The surface this binder covers is built from a helix rich in arginine, neighboring strands, and loops that expose valine and leucine side chains. It belongs to a non-specific serine/threonine protein kinase from a Candidatus Methanomethylophilaceae archaeon, and the sequence shown may be a single domain of that protein.

Target sequence: MAGVARIGMGAEAVIEETDYLGLHAVRKTRVEKGYRHPVLDSRLRASRTKNEVRVMRDARLSGIRTPVVYDVDLHEGSIVMEFIEGTRVREIIENEPGRIPEVCRMIGESVAKMHNAGVCHGDLTTSNMILTPAGELCILDFSLGATRCDLEGKGVDIHLMERAFSSSHSQATEAFGKVMESYMANVDGAKDIAKRVEDIKGRARYT

The design is an 81-residue minibinder that lays its first two helices across this surface.

Starting sequence: MSEEEREFLEFIREILEYNLDVAKELLEKGNEKSLKRILAIAARKADYYFDDDFAELIKKLSDSSAEIIADFLKEVRKRRR

Co-folded model of the target and the binder:
Amino acid sequence: MAGVARIGMGAEAVIEETDYLGLHAVRKTRVEKGYRHPVLDSRLRASRTKNEVRVMRDARLSGIRTPVVYDVDLHEGSIVMEFIEGTRVREIIENEPGRIPEVCRMIGESVAKMHNAGVCHGDLTTSNMILTPAGELCILDFSLGATRCDLEGKGVDIHLMERAFSSSHSQATEAFGKVMESYMANVDGAKDIAKRVEDIKGRARYT
Amino acid sequence: MSEEEREFLEFIREILEYNLDVAKELLEKGNEKSLKRILAIAARKADYYFDDDFAELIKKLSDSSAEIIADFLKEVRKRRR
């Protein structure tokens, strides 16, 4: 994801559009937390930065489009990566309903590829997905992701995506159904994952 | 060398290997401009952090023709293991 302004500010990171060695790029820098001992804070930010890069790499190697990582500074907790041009999937679903079947098929296929490679995203929202002009679905923001993701992790990933779709407009139910049709057709262990998602939904109703 | 320095350099090597995987992808797509740029980034990093055969291969790769790059990418992937 690229910010339009010079400074994007989230609870966890500052996002800046930049030029890196002649490449249009994004710099994402994790925010220092003053309530932590400085040594602990530095170690946590470095560890989380390292994890985010590794998850993004594994996702890309599974065959999905992710931003190219250009550089990392573990001491500052920063990642320099490719600026992804295109249209957010959230905007496509809201403004271009005729494209919903195609985009949702792509989402299901992409998530299946990641899960088959043992990668979980942790925040599968349509705001973290961009359809590029070249027609590739790019998935952004692996800050909550994991490698070596097991059945429970895959189920949680799907549950979170369903909740993200449910929080959008009425078209979201039909759209998510198309995502799941594609996902279930392409993911290993689809029946086990479907059962786990239902188990997770049952647990969530009691909280 | 401290454990922390070793882990840092190991991570940088992982990033270089990732950059080479992306280079292969860009080569296959025929995107020579982006290919040259990602290899230049990788070469600068390799030169800064390492002084071994892997770093020398990456630096040579950044100066090479597309055909030679393809051959080197096969060789570099073998040396990852």

Every structure and outcome described here is a model's prediction, and none comes from an experiment. Each variant is made from, and compared with, the best design so far, called the parent. Swaps are always in the binder, and target residues are identified as such.

The first variant swaps tyrosine 18 to glutamine and isoleucine 41 to aspartate. Tyr18, on helix 1, rests against the target's Arg57, Arg60 and Val69 and hydrogen-bonds to the backbone of its Pro67. Ile41, on helix 2, sits against the target's Tyr20, Leu21 and Tyr70. As a result of these swaps, predicted affinity is lost, and the parent stays. The variant has no reliable bound structure. Removing a ring and putting a charge among nonpolar groups could each be costly, but their effects cannot be separated here.

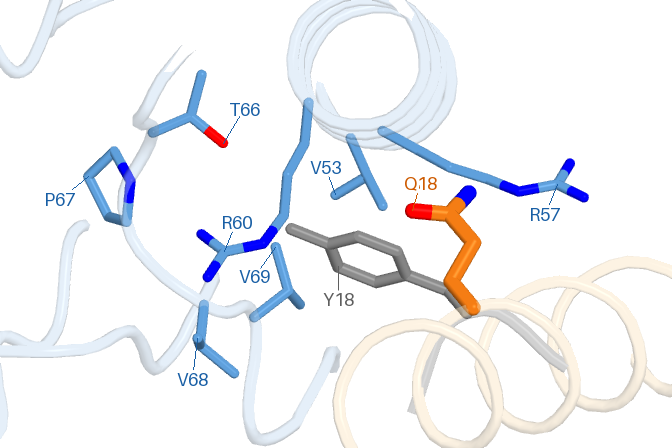
Tyrosine 18 to glutamine, laid onto the parent's pose near the target's Arg57, Arg60, Pro67 and Val69, with the old side chain gray, the new one orange and target residues blue. Each close-up shows one of several predicted models, with close polar atoms joined by dashes; the discussion ignores those that don't recur across predictions.

The next variant takes isoleucine 41 to tyrosine and lysine 45 to tyrosine. Lys45, a turn beyond the nonpolar contact of Ile41, forms a salt bridge with the target's Asp71. The modelled interaction loses strength against the parent, and both swaps are dropped. The binder's placement becomes uncertain. The rings may crowd this stretch of helix 2, or the lost charge pair may matter.

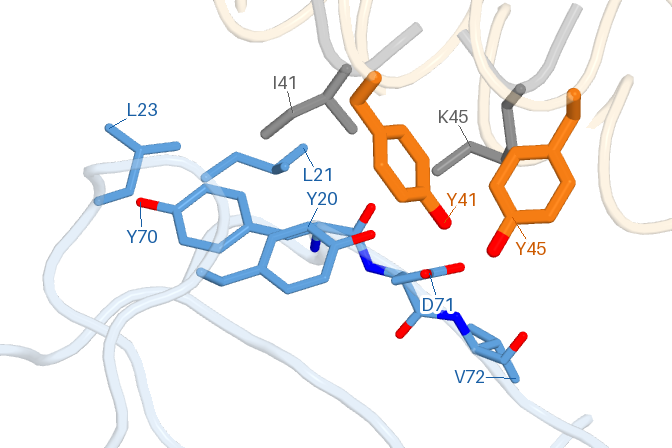
Isoleucine 41 and lysine 45 to tyrosine, laid onto the parent's pose beside the target's Tyr20, Leu21, Tyr70 and Asp71.

Glutamate 25 to lysine now comes with isoleucine 41 to leucine. Glu25, on helix 1, pairs with the target's Arg60, while Ile41 lies against its Tyr20, Leu21 and Tyr70. Compared with the parent, the pair is predicted to reduce affinity and is not kept. No dependable contacts can be read. Charge reversal beside an arginine is the more drastic change in chemistry, though this variant alone cannot assign blame.

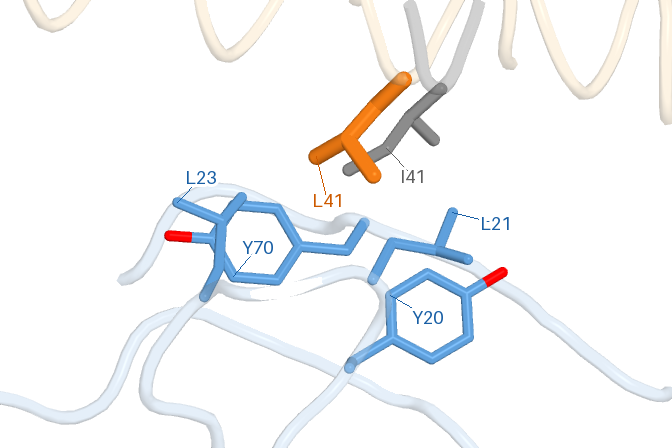
Isoleucine 41 to leucine, with the target's Tyr20, Leu21, Leu23 and Tyr70.

Another variant combines phenylalanine 11 to tyrosine with arginine 37 to threonine. Phe11, on helix 1, nestles among the target's Lys50, Val53, Arg54, Val72 and Leu74. Arg37, on helix 2, touches the target's Leu23 and hydrogen-bonds to the backbone of its Gly22. Predicted binding after these swaps is reduced, so the parent stands. The model finds no convincing docked arrangement. An added hydroxyl may be hard to bury at position 11, and threonine may be too short to reach the target's loop.

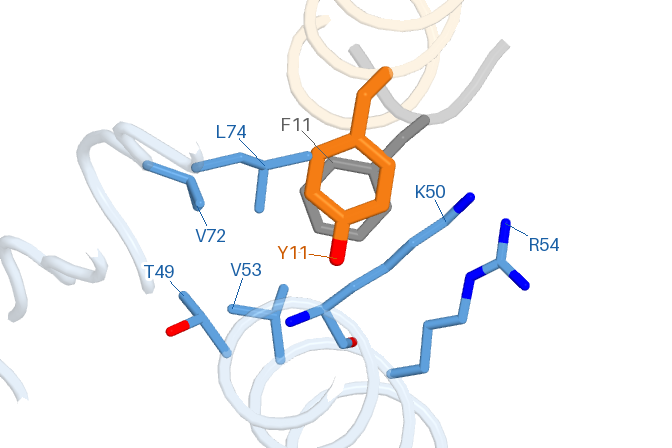
Phenylalanine 11 to tyrosine, among the target's Lys50, Val53, Arg54, Val72 and Leu74.

Glutamate 17 to isoleucine changes a helix 1 residue with no consistent target contact. Upon this swap, the complex is predicted to form about as readily, and the parent is retained. Ile17 finds no steady partner either, which probably explains the result. Elsewhere, Glu14 gains a salt bridge to the target's Arg57, Tyr18 loses its hydrogen bond to the target's Pro67, and Val22 leaves the target's Arg60.

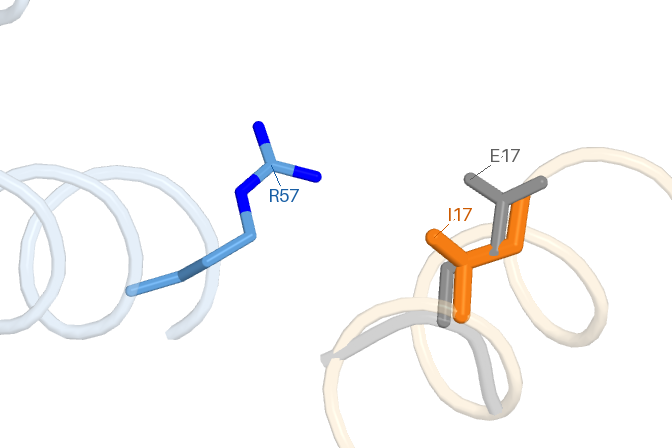
Glutamate 17 to isoleucine, with the target's Arg57.

Consider arginine 37 to isoleucine, at the residue that reaches the target's Gly22 and Leu23. Relative to the parent, predicted affinity is neither raised nor lowered, and the swap is not adopted. Ile37 gives up the backbone hydrogen bond but still leans on Leu23, suggesting that the bond is dispensable. Glu14, Tyr18 and Val22 shift their contacts just as in the previous variant.

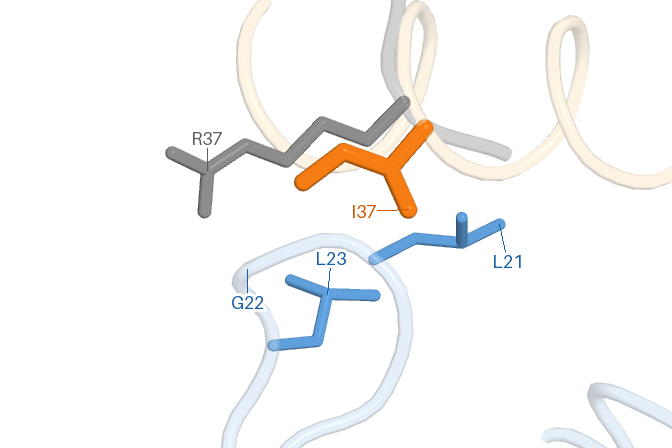
Arginine 37 to isoleucine, beside the target's Leu21, Gly22 and Leu23.

Isoleucine 38 to glutamate and isoleucine 41 to phenylalanine alter helix 2 residues that both touch the target's Tyr70. As a result, computed affinity is lost, and the parent is unchanged. Without a trustworthy bound structure, the reason is an inference: glutamate may resist burial against that ring, and phenylalanine may be too bulky for its site.

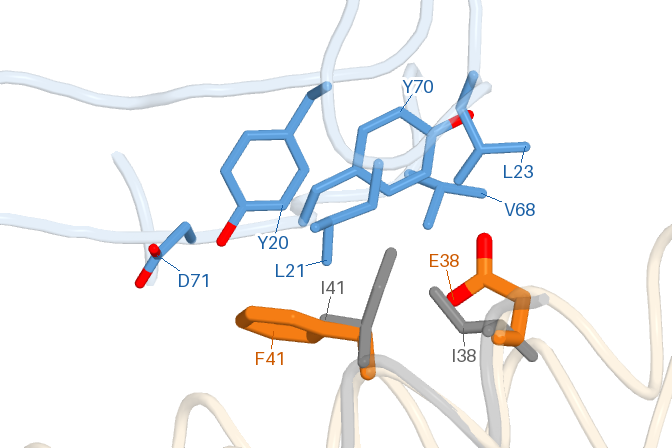
Isoleucine 38 to glutamate and isoleucine 41 to phenylalanine, laid onto the parent's pose near the target's Tyr20, Leu21, Val68 and Tyr70.

Serine 34 to phenylalanine replaces a small helix 2 residue that makes no lasting contact with the target. The modelled interaction gains a great deal of strength, and this variant becomes the parent. Phe34 lies against the target's Val68, Tyr70 and Glu82, probably covering nonpolar surface that serine cannot reach. The shifts at Glu14, Tyr18 and Val22 recur, but they also accompany neutral swaps and are unlikely to explain the gain.

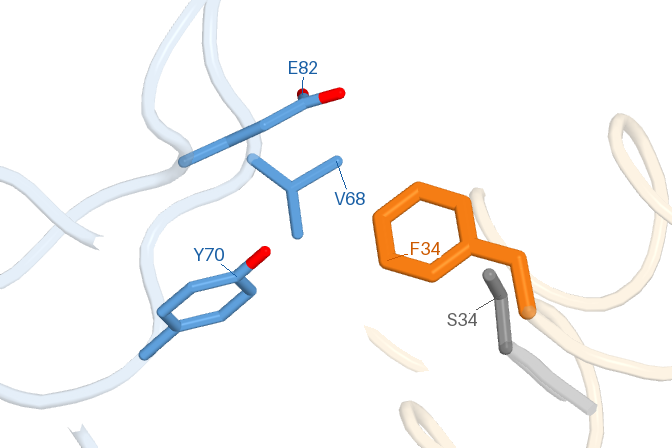
Serine 34 to phenylalanine, with the target's Val68, Tyr70 and Glu82.

On this parent, isoleucine 15 to leucine is paired with leucine 35 to alanine. Ile15, on helix 1, touches the target's Val72, while Leu35, on helix 2, has no regular target partner. The pair is predicted to enhance affinity, and both swaps are carried forward. Leu15 now meets the target's Val69, and Ala35 stays out of contact. Leucine's branching may fit better, although an indirect effect of alanine on the helices is also possible.

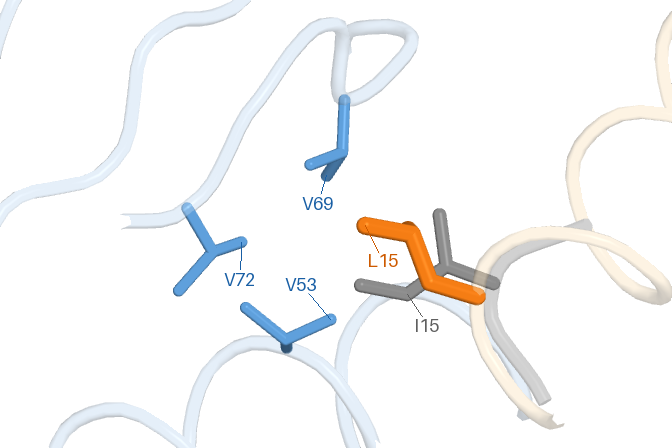
Isoleucine 15 to leucine, near the target's Val53, Val69 and Val72.

Next come isoleucine 38 to valine and alanine 40 to isoleucine, both on helix 2. Ile38 touches the target's Tyr70, and Ala40 has no steady contact. Predicted binding after these swaps is essentially unchanged, and the parent stays. Val38 only grazes the target's Val68, while Ile40 adds no contact. The packing at position 38 therefore seems expendable, perhaps because Phe34 also covers the target's Tyr70.

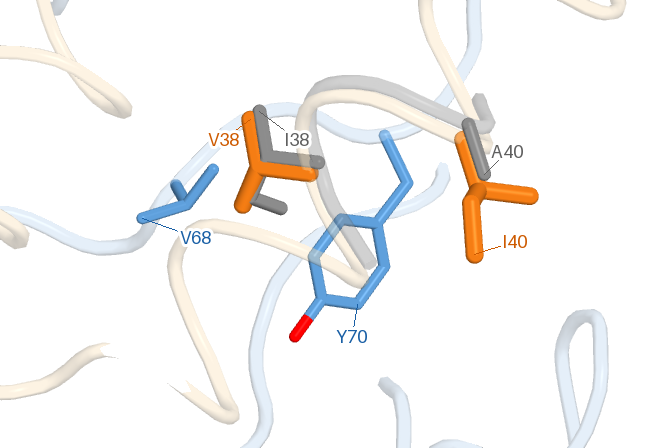
Isoleucine 38 to valine and alanine 40 to isoleucine, with the target's Val68 and Tyr70.

A helix 1 variant takes glutamate 14 to histidine, tyrosine 18 to threonine, valine 22 to leucine and glutamate 25 to lysine. Glu14 pairs with the target's Arg54 and Arg57, and Glu25 with its Arg60. Tyr18 lies on the target's Arg57, Arg60 and Val69, and Val22 on its Val68. Upon these swaps, the complex is predicted to form far less readily, and none is kept. The binder cannot be placed with confidence. Stripping acids and a ring from the face that meets the arginines is a plausible cause, though no single swap is isolated.

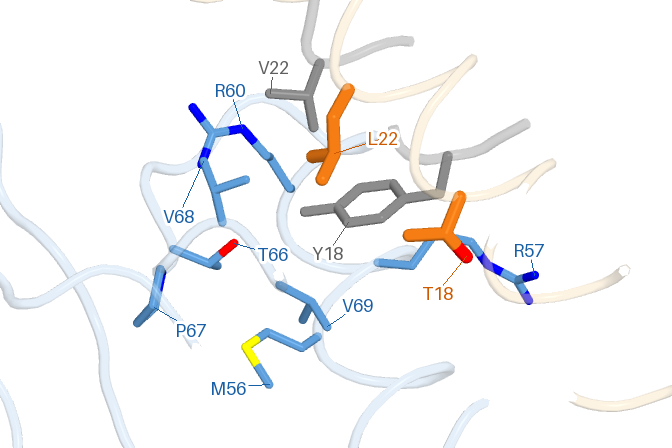
Tyrosine 18 to threonine and valine 22 to leucine, laid onto the parent's pose by the target's Arg57, Arg60, Val68 and Val69.

Now consider glutamate 7 to tryptophan, leucine 15 to tyrosine, glutamate 25 to tryptophan and isoleucine 41 to valine. Glu7, on helix 1, has no stable target contact. Leu15 touches the target's Val69, Glu25 its Arg60, and Ile41 its Tyr20 and Tyr70. Expected affinity is sharply lowered relative to the parent, which remains in place. No clear binding arrangement emerges. Tyrosine may overfill the space at position 15, and tryptophan cannot replace the salt bridge at 25, but the other swaps may contribute too.

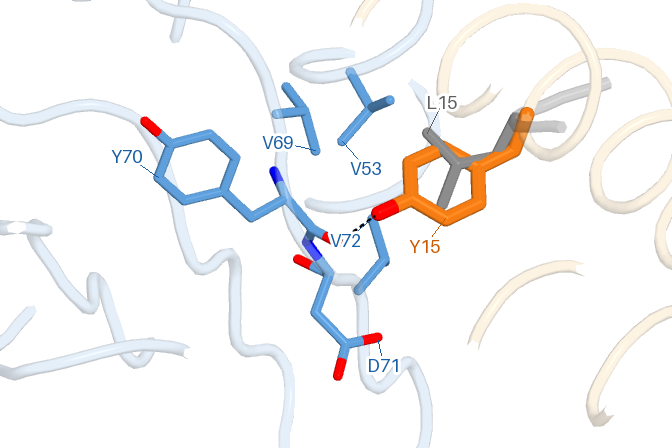
Leucine 15 to tyrosine, near the target's Val53, Val69 and Val72.

Arginine 37 to lysine keeps the charge of a residue that, in this parent, touches the target's Leu23 and hydrogen-bonds to the backbone of its Leu21. As a result, predicted affinity is neither gained nor lost, and arginine stays. Lys37 retains only the contact with the target's Leu23. As with isoleucine, a side chain that reaches this leucine appears sufficient.

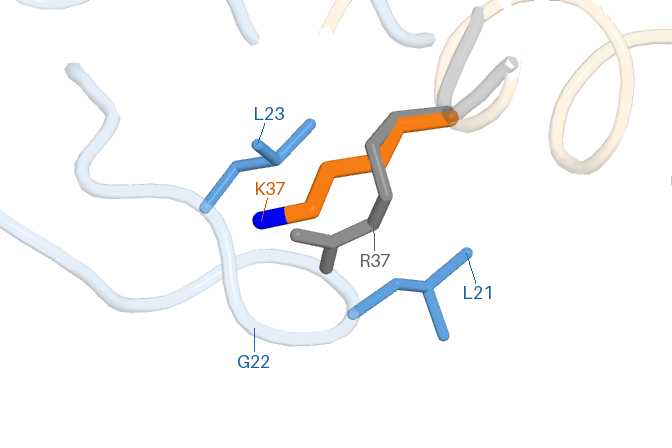
Arginine 37 to lysine, beside the target's Leu21, Gly22 and Leu23.

Isoleucine 41 to leucine now appears alone, where Ile41 contacts the target's Tyr20 and Tyr70. The modelled interaction keeps about the strength of the parent, which is not replaced. Leu41 settles against the target's Leu21, Leu23 and Tyr70, and Lys45 regains a salt bridge with its Asp71. Leucine seems to offer equivalent packing. This points to glutamate 25 to lysine as the liability in the earlier pair, with the caution that the parent has since changed.

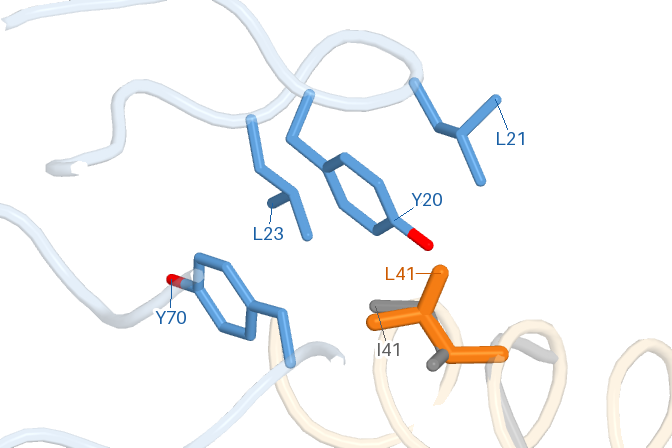
Isoleucine 41 to leucine, among the target's Tyr20, Leu21, Leu23 and Tyr70.

Glutamate 14 to lysine reverses the charge that bridges the target's Arg54 and Arg57. Compared with the parent, it is predicted to reduce affinity and is discarded. Lys14 forms neither salt bridge and merely brushes the target's Arg57. Because this swap comes alone, it is the clearest indication that the target's basic helix favors an acidic partner.

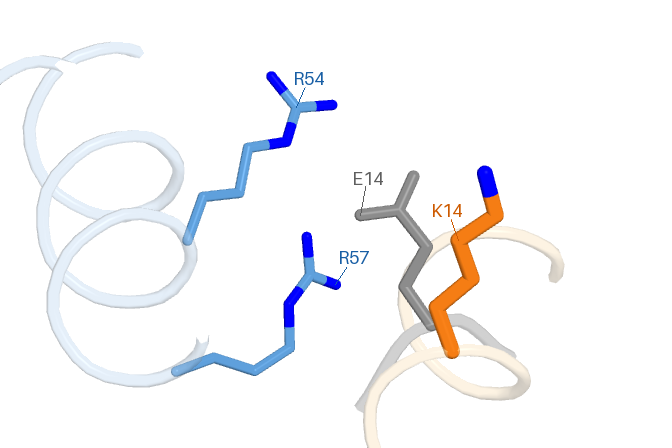
Glutamate 14 to lysine, with the target's Arg54 and Arg57.

Phenylalanine 11 to alanine is combined with phenylalanine 34 to arginine. Phe11 lies between the target's helix and its Val72 and Leu74, and Phe34 covers its Val68, Tyr70 and Glu82. Predicted binding after these swaps is greatly reduced, and both rings stay. Ala11 scarcely reaches the target's Lys50 and Leu74. Arg34 hydrogen-bonds to the target's Tyr70 and forms a salt bridge with its Glu82, but approaches the like charge of its Arg65. Leu15 and Ile41 pick up the target's Asp71 and Leu21, respectively, while Asp21 loses the target's Leu61. The new contacts apparently cannot repay the lost aromatic packing, though each swap's share is unknown.

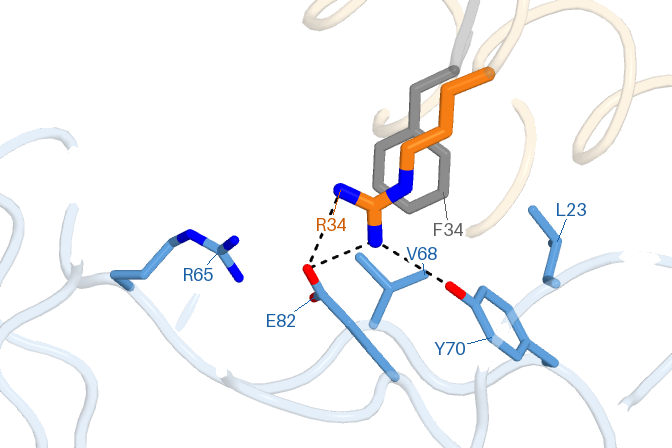
Phenylalanine 34 to arginine, near the target's Arg65, Val68, Tyr70 and Glu82.

Another variant joins glutamate 17 to isoleucine with three helix 2 swaps: lysine 33 to aspartate, isoleucine 38 to valine and lysine 45 to phenylalanine. Glu17 and Lys33 lack steady target contacts, Ile38 touches the target's Tyr70, and Lys45 hydrogen-bonds to that tyrosine's backbone. Upon these swaps, the complex is predicted to form more readily, and all four are kept. Ile17 and Asp33 make no consistent contact, Val38 skims the target's Val68, and Phe45 only just meets its Tyr70 and Asp71. Elsewhere, Tyr18 adds contact with the target's Val68, and Arg37 a hydrogen bond to the backbone of its Gly22. The swapped residues' own contacts do not explain the gain.

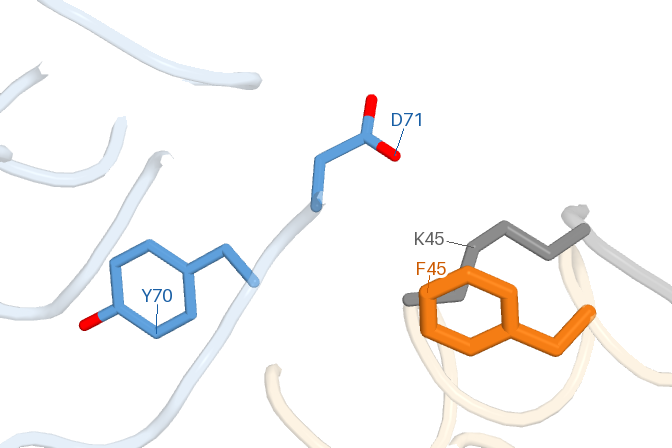
Lysine 45 to phenylalanine, with the target's Tyr70 and Asp71.

This variant is the best design overall, with a confidently modelled interface and far better predicted binding than the start. It carries Leu15, Ile17, Asp33, Phe34, Ala35, Val38 and Phe45.

Final sequence: MSEEEREFLEFIRELLIYNLDVAKELLEKGNEDFAKRVLAIAARFADYYFDDDFAELIKKLSDSSAEIIADFLKEVRKRRR

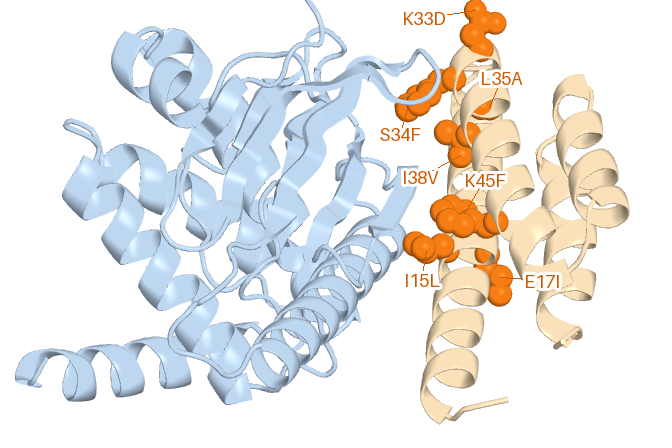
The final complex, with the target pale blue, the binder pale orange and side chains that differ from the start as orange spheres.

Against this target, the predictions favor nonpolar packing bordered by acids. Phe11 fits between the target's helix and its Val72 and Leu74, Tyr18 spans its Arg57, Val68 and Val69, and Phe34, the one swap shown to help alone, covers its Val68 and Tyr70. Phe8, Leu15 and Val22 extend that packing, while Tyr18 and Asn19 hydrogen-bond to the target's backbone. Glutamates at 14 and 25 meet the target's Arg54, Arg57 and Arg60, and Lys29 pairs with its Glu136, although positions 8, 19 and 29 are untested. Position 41 suits isoleucine or leucine, 38 accepts isoleucine or valine, and 37 tolerates arginine, lysine or isoleucine.

The predictions argue against a positive charge at 14, and probably at 25, and against giving up the rings at 11 and 34 together. Less firmly, since these swaps come only in combinations, they also discourage small polar residues at 18, acids at 38 or 41, tyrosine at 11, and bulky rings at 15 or 41.